# Replacements in an 85-Residue Minibinder against Tateyamaria Flavodoxin

The target is flavodoxin from Tateyamaria, possibly a single domain of the full protein.

Target sequence: MPITPRPAIFCFSKTGHSRRVADAFACRTGADIVQIEVERYRFPLLWIARAIWDVGRKAAPPLLTGNIVPAQRPWIVAAGPVWANEPAPPLRSVLAGLATLEAPVGVLLTCGRSKEQSNSFATCETVLGRPLAACVSIPNDIEDTEDMDVLLSAFASAMTGRSSLGAA

Starting minibinder: MSELEKEIREVVERLMKENPGASAVEIAVAAGLEIYKRKGLRFFIQIDSRVLKNPDLSPEEKIDIIVKQIAKQIENGSSAIRLPF

Every structure and effect below was computed by a structure prediction model; no binding was measured.

## R42E, F44Y, S49T and R82E

The starting design is the first incumbent. Its R42 forms a salt bridge with target E125 and packs against P131, while F44 lies against F121 and C135. R82, on the last helix, pairs with E116, and S49 has no steady contact. This variant replaces all four. When R42E, F44Y, S49T and R82E are introduced, the complex with the target is predicted to be weaker, and the incumbent stays. The model gives no reliable placement for the new side chains. A likely factor is charge: two arginines that faced target glutamates are now glutamates themselves, and like charges repel.

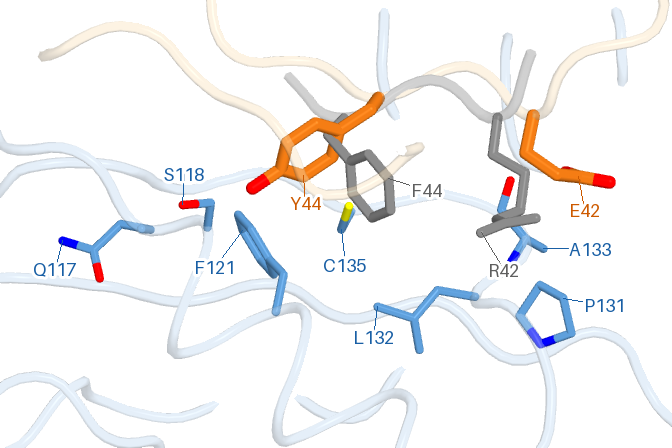
Close-up of F44Y and R42E near target residues F121, P131, L132 and C135, with the old side chains gray, the new ones orange and the target's residues blue. Throughout, dashed lines are the polar contacts of just the one model drawn; only those that persist from model to model count as bonds in the text.

## I45L and Q46S

Both positions lie in the binder's central loop. In the incumbent, I45 packs against target V136, A154 and F155, and Q46 rests on E116. With I45L and Q46S, this binder is predicted to bind the target far more tightly, and the variant becomes the new incumbent. The pose shifts. The backbone of L45 now hydrogen-bonds with the backbone of C135 and S137, and the S46 side chain hydrogen-bonds to the backbone of Q117. F43 also gains a backbone pairing with C135, while L33 reaches A158 and L52 reaches I142. The gain probably reflects the loop pairing more fully with the target strand, though the two replacements are not separated.

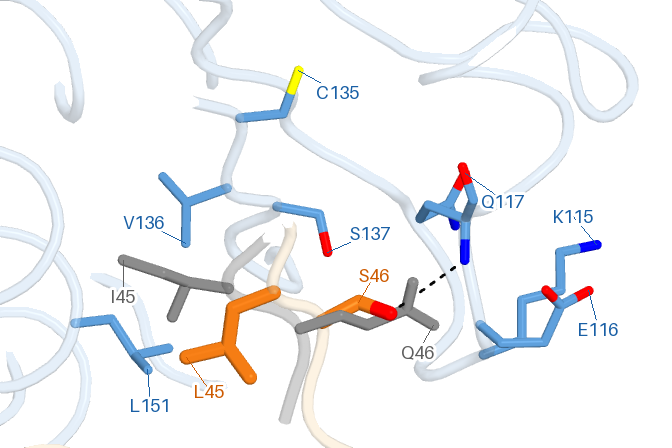
Close-up of Q46S and I45L near target residues E116, Q117, C135, V136 and S137.

## K37R, F43L, F44R and S79E

K37, on helix 2, only grazes target S157, G161 and R162. F43 pairs through its backbone with C135 and packs against A154 and A158; F44 covers F121, L132 and C135. S79 faces no target residue. When K37R, F43L, F44R and S79E are modelled together, the complex with the target is predicted to be stabilized, and all four are carried forward in a new incumbent. R37 hydrogen-bonds to S157 and to the backbone of S157 and R162. L43 keeps its backbone pairing and packs against V136 and A158. R44 forms a salt bridge with E125, hydrogen-bonds to the backbone of L132 and still packs on C135. R42 gives up its own salt bridge with E125 but gains contact with A133. The new polar contacts of the two arginines plausibly contribute, but no single replacement can be credited.

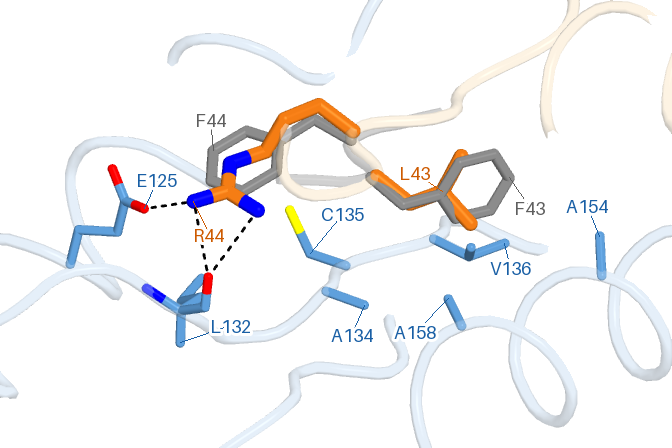
Close-up of F43L and F44R near target residues E125, L132, C135, V136 and A158.

## Q69M and A80K

Both residues sit on helix 4, and neither has a steady target contact in the incumbent. What Q69M and A80K do, in effect, is leave the predicted binding about as it was, so the incumbent stays. M69 still touches nothing, and K80 only brushes S118 and A122. These positions probably lie too far out to matter much.

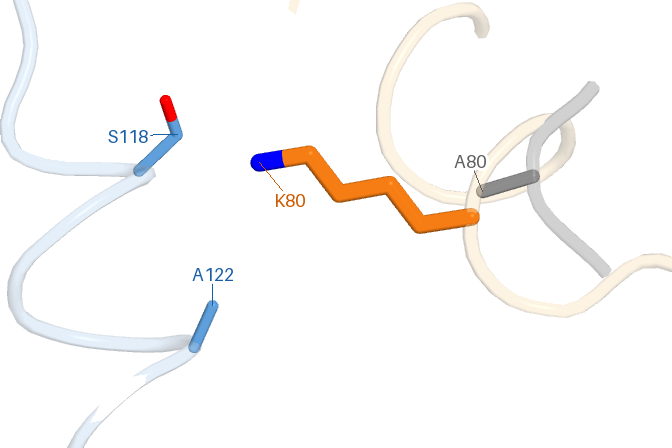
Close-up of A80K near target residues S118 and A122.

## R42M, L43K, R44Q and D48L

Four loop residues change here. R42 packs against target P131 and A133; L43 pairs with the C135 backbone and lies on V136 and A158; R44 holds E125, L132 and C135; D48 packs against S114. When R42M, L43K, R44Q and D48L are introduced, the complex with the target is predicted to be far weaker, and the incumbent stays. The new side chains have no trustworthy placement. One plausible cost is putting a charged lysine at 43, where leucine met nonpolar V136 and A158.

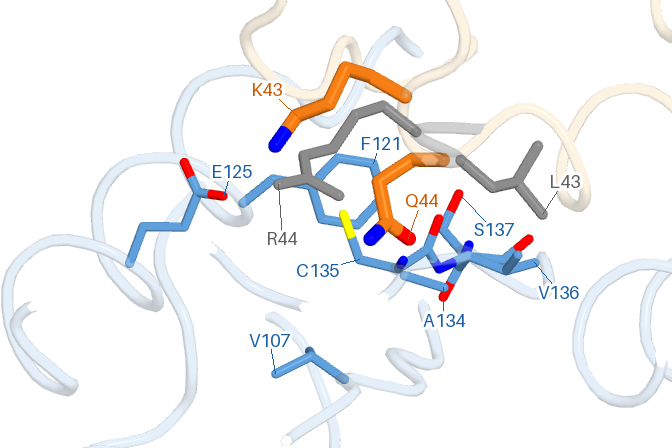
Close-up of L43K and R44Q, with the variant laid onto the earlier design's pose, near target residues F121, E125, C135 and V136.

## N19H, A30L, S46Q and S49N

N19 makes slight contact with target L165, and A30 packs against the same residue. S46 hydrogen-bonds to the Q117 backbone and packs against Q117 and F121, while S49 packs on P139 and hydrogen-bonds to D141. With N19H, A30L, S46Q and S49N, this binder is predicted to bind the target far more loosely, and the incumbent stays. Again the model offers no dependable pose. Every replacement is larger than the residue it displaces, so crowding is a reasonable suspicion, but the contacts cannot confirm it.

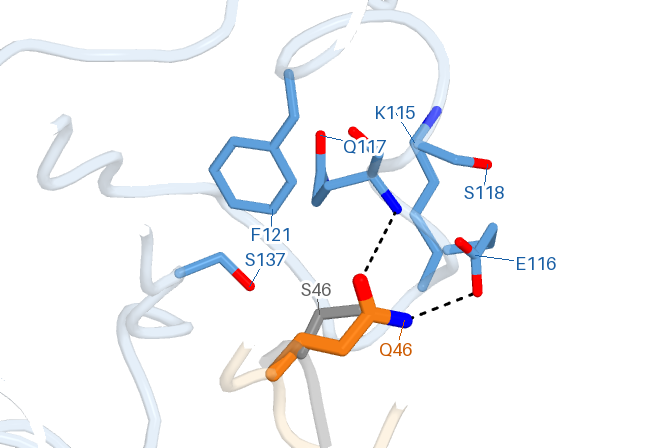
Close-up of S46Q near target residues E116, Q117, S118 and F121.

## R37K, R44K, S46Q and S49N

In the incumbent, R37 hydrogen-bonds to target S157 and to the backbone of S157 and R162, and R44 holds E125, L132 and C135. S46 and S49 have the contacts just described. When R37K, R44K, S46Q and S49N are modelled, the complex with the target is predicted to be strongly destabilized, and the incumbent stays. K37 keeps one hydrogen bond, to the G161 backbone, and K44 keeps only the salt bridge. Q46 packs on F121 without its hydrogen bond, and N49 trades P139 and D141 for S114. The whole pose moves. Lysine matches arginine's charge but has fewer hydrogen-bonding groups, which may explain part of the loss.

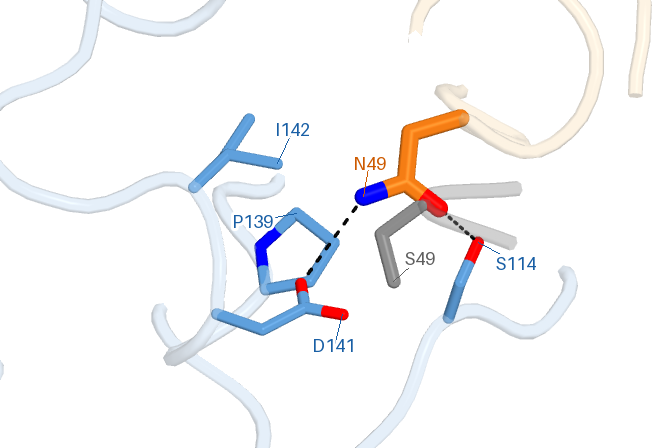
Close-up of S49N near target residues S114, P139, D141 and I142.

## V25L and Q69M

V25, on helix 2, packs against target D147 and V150; Q69 has no steady contact. What V25L and Q69M do, in effect, is greatly reduce the predicted binding, and the incumbent stays. L25 touches the same two residues, but L15 loses L165, R42 loses P131 and R37 loses its hydrogen bond to the S157 backbone. Q69M made little difference alongside A80K, so V25L is the likelier cause. The contacts at 25 itself do not explain the size of the effect.

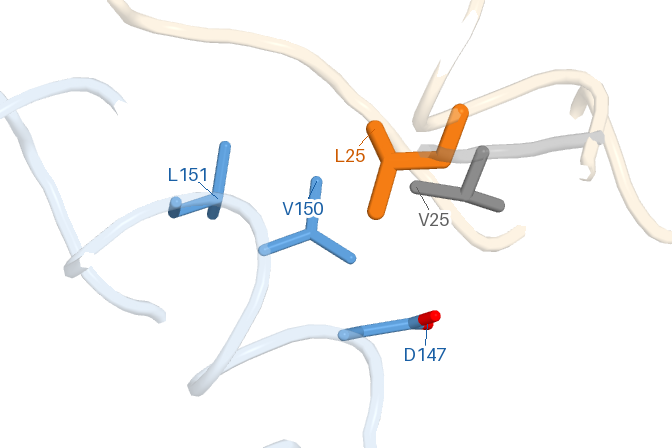
Close-up of V25L near target residues D147, V150 and L151.

## L43H, L45S, R50Q and K53A

L43 and L45 both pair through their backbones with the target strand, and their side chains pack on V136 and A158, and on L151, respectively. R50 just grazes S114. K53 hydrogen-bonds to the D141 backbone and packs on D141 and I142. When L43H, L45S, R50Q and K53A are introduced, the complex with the target is predicted to be far weaker, and the incumbent stays. No confident placement emerges. Replacing two leucines with more polar residues probably weakens the nonpolar part of the loop.

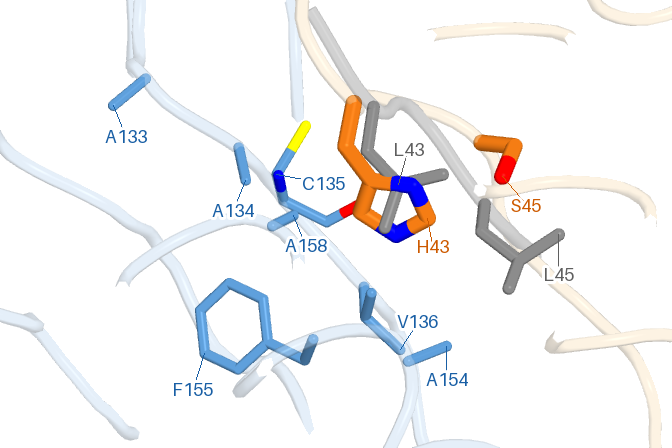
Close-up of L45S and L43H, with the variant laid onto the earlier design's pose, near target residues C135, V136, A154 and A158.

## I8L and M16R

Both residues are on helix 1, without steady target contact. With I8L and M16R, this binder is predicted to bind the target about as tightly as the incumbent, which stays. Neither new side chain reaches the target, which fits the small effect.

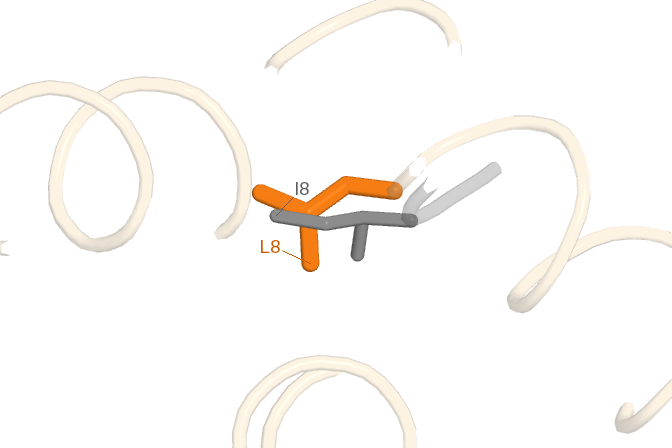
Close-up of I8L, with no target residue close enough to be drawn.

## L33S and I47Y

L33 packs against target A154 from helix 2, and I47 lightly touches P139 and L151 from the loop. When L33S and I47Y are modelled, the complex with the target is predicted to be strongly destabilized, and the incumbent stays. S33 hardly meets A154. Y47 gains P139, I142, D147 and L151, including a hydrogen bond to D147, yet L15 loses L165 and R37 loses its backbone hydrogen bonds. Serine's small, polar side chain is a poor substitute for leucine beside A154, which may account for some of the loss.

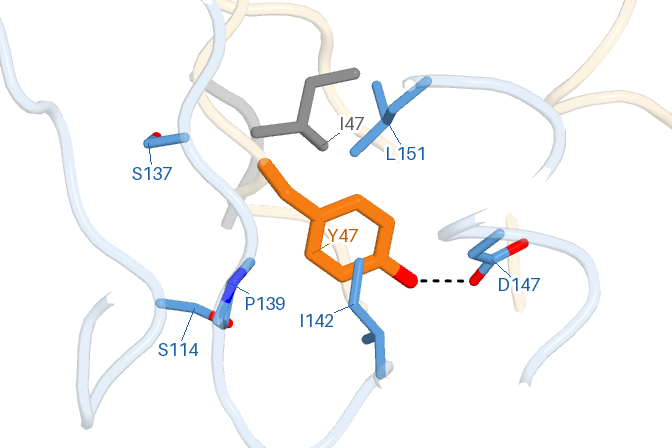
Close-up of I47Y near target residues P139, I142, D147 and L151.

## E26F, V29L, L33M and I47Y

E26 and V29 both pack against target V150, L33 against A154, and I47 again makes only light contact. What E26F, V29L, L33M and I47Y do, in effect, is greatly reduce the predicted binding, and the incumbent stays. Contacts nevertheless multiply: F26 reaches V150, L165, G166 and A167, L29 adds L151, M33 adds L165, and Y47 adds hydrogen bonds to S114 and D147. The same L15 and R37 contacts disappear as in the previous variant. Bulkier side chains may disturb the helix's fit, but the contacts do not settle the matter.

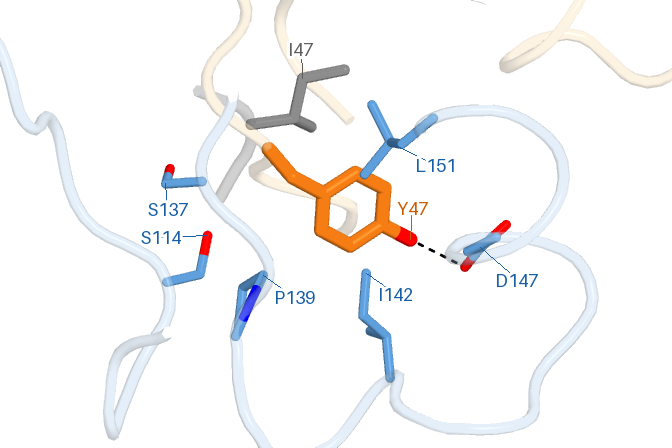
Close-up of I47Y near target residues S114, P139, I142, D147 and L151.

## R42K and L45A

R42 packs against target P131 and A133; L45 pairs with the backbone of C135 and S137 and packs on L151. When R42K and L45A are introduced, the complex with the target is predicted to be far weaker, and the incumbent stays. K42 has no steady contact, A45 keeps only the C135 pairing, and the pose shifts. Alanine is probably too small to replace leucine's contact with L151.

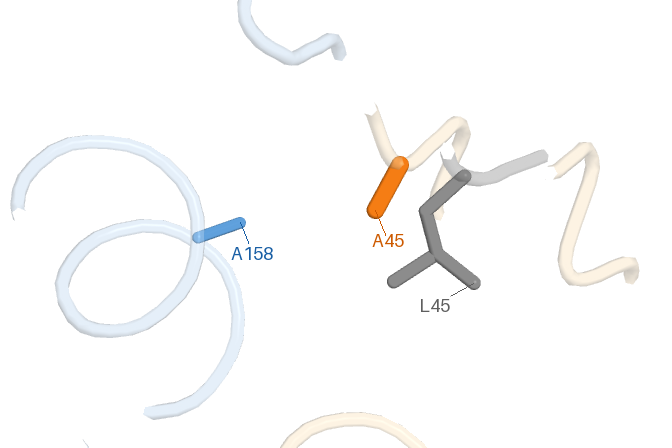
Close-up of L45A, with the old binder laid onto the new pose, near target residue A158.

## V25F and E79S

V25 packs against target D147 and V150, and E79 has no steady contact. With V25F and E79S, this binder is predicted to bind the target about as tightly as the incumbent, which stays. F25 keeps both contacts and adds L151, while K53 loses I142. The large nonpolar ring seems to be tolerated here.

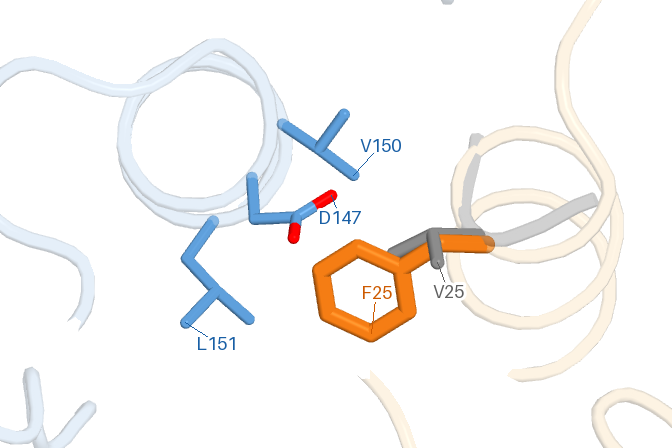
Close-up of V25F near target residues D147, V150 and L151.

## R44W and L52N

R44 forms the salt bridge with target E125, the hydrogen bond to the L132 backbone and the contact with C135. L52 packs on I142 and D147. When R44W and L52N are modelled, the complex with the target is predicted to be strongly destabilized, and the incumbent stays. W44 spreads over S118, F121, A122, E125 and C135, and N52 hydrogen-bonds to D147. R42 takes up a salt bridge with E125. Tryptophan's uncharged ring cannot replace arginine's ionic contact, a probable part of the cost.

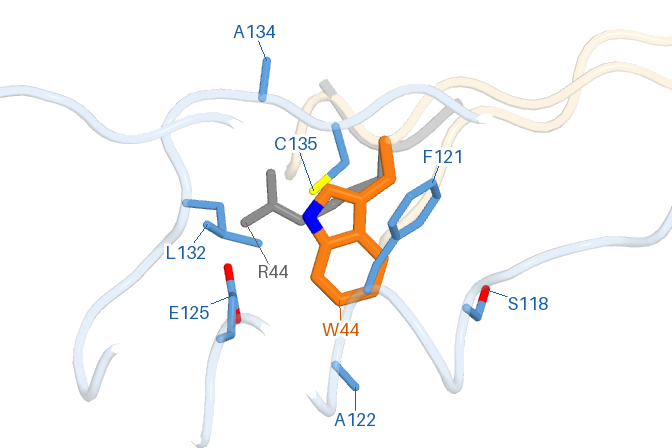
Close-up of R44W near target residues S118, F121, A122, E125 and C135.

## R44N and S49N

R44 has the contacts just given, and S49 packs on target P139 and hydrogen-bonds to D141. What R44N and S49N do, in effect, is greatly reduce the predicted binding, and the incumbent stays. Neither asparagine is placed reliably. At 44, the shorter, uncharged side chain presumably forfeits the salt bridge with E125.

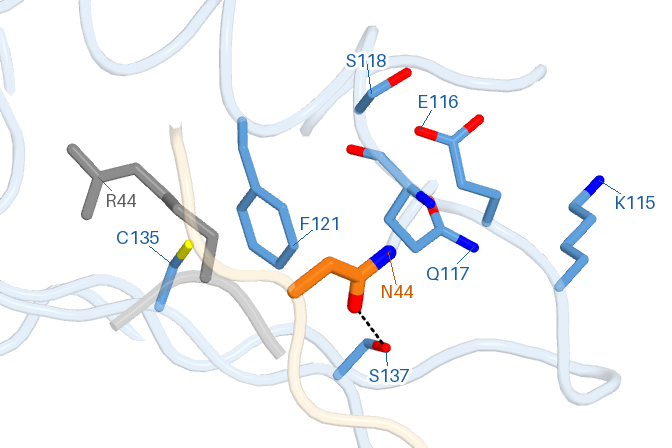
Close-up of R44N near target residues E116, Q117, F121 and C135.

## R37D, R42L, L45T and S49V

This variant alters R37, with its hydrogen bonds around target S157 and R162; R42, on P131 and A133; L45, on the C135–S137 strand and L151; and S49, beside P139 and D141. When R37D, R42L, L45T and S49V are introduced, the complex with the target is predicted to be far weaker, and the incumbent stays. The pose is too uncertain to interpret closely. Threonine is smaller and more polar than leucine, so position 45 may again lose nonpolar contact.

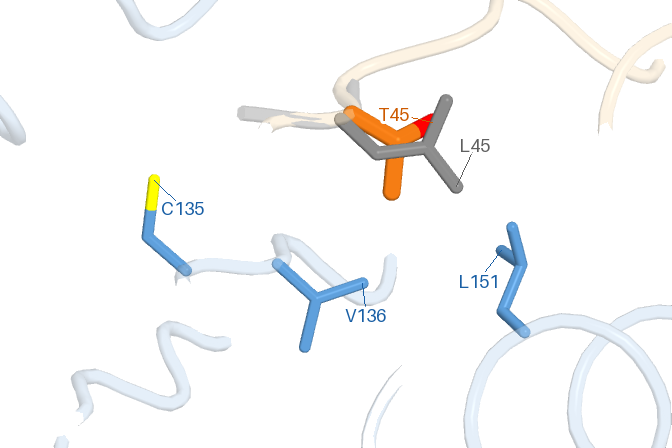
Close-up of L45T near target residues C135, V136 and L151.

## The Final Design

The last incumbent is the best design overall, predicted to bind far more tightly than the start. It carries K37R, F43L, F44R, I45L, Q46S and S79E.

Final sequence: MSELEKEIREVVERLMKENPGASAVEIAVAAGLEIYRRKGLRLRLSIDSRVLKNPDLSPEEKIDIIVKQIAKQIENGSEAIRLPF

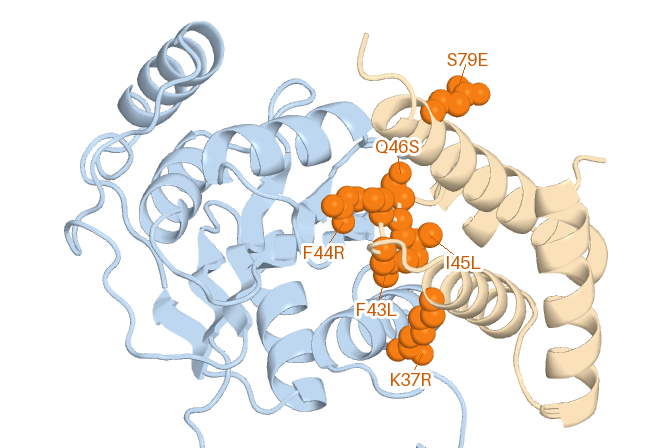
The whole final complex, with the target pale blue, the binder pale orange and the side chains that differ from the start shown as orange spheres.

## What This Target Wants from a Binder

The predictions favor a binder loop that pairs with the target strand around C135 to S137. Leucines suit 43 and 45; lysine or histidine at 43, and serine, alanine or threonine at 45, appear only in weaker variants. Serine is favored at 46, where a return to glutamine twice accompanies a large loss.

Arginine is the best-supported choice at 44, near E125 and L132. Lysine, glutamine, asparagine and tryptophan all appear in much weaker variants, so neither charge nor bulk alone seems enough. Arginine is also favored at 37, by S157 and R162, and at 42, by P131 and A133. Serine at 49, by P139 and D141, is best left alone.

On helix 2, the predictions favor nonpolar residues facing V150, A154 and L165, but size matters unevenly: at 25, phenylalanine is tolerated while leucine is probably not. Tyrosine at 47 is a warning that extra contacts need not improve predicted binding. Positions 8, 16, 69, 79 and 80 appear to matter little.

Most of these replacements were modelled in company, so the lessons for single positions remain provisional.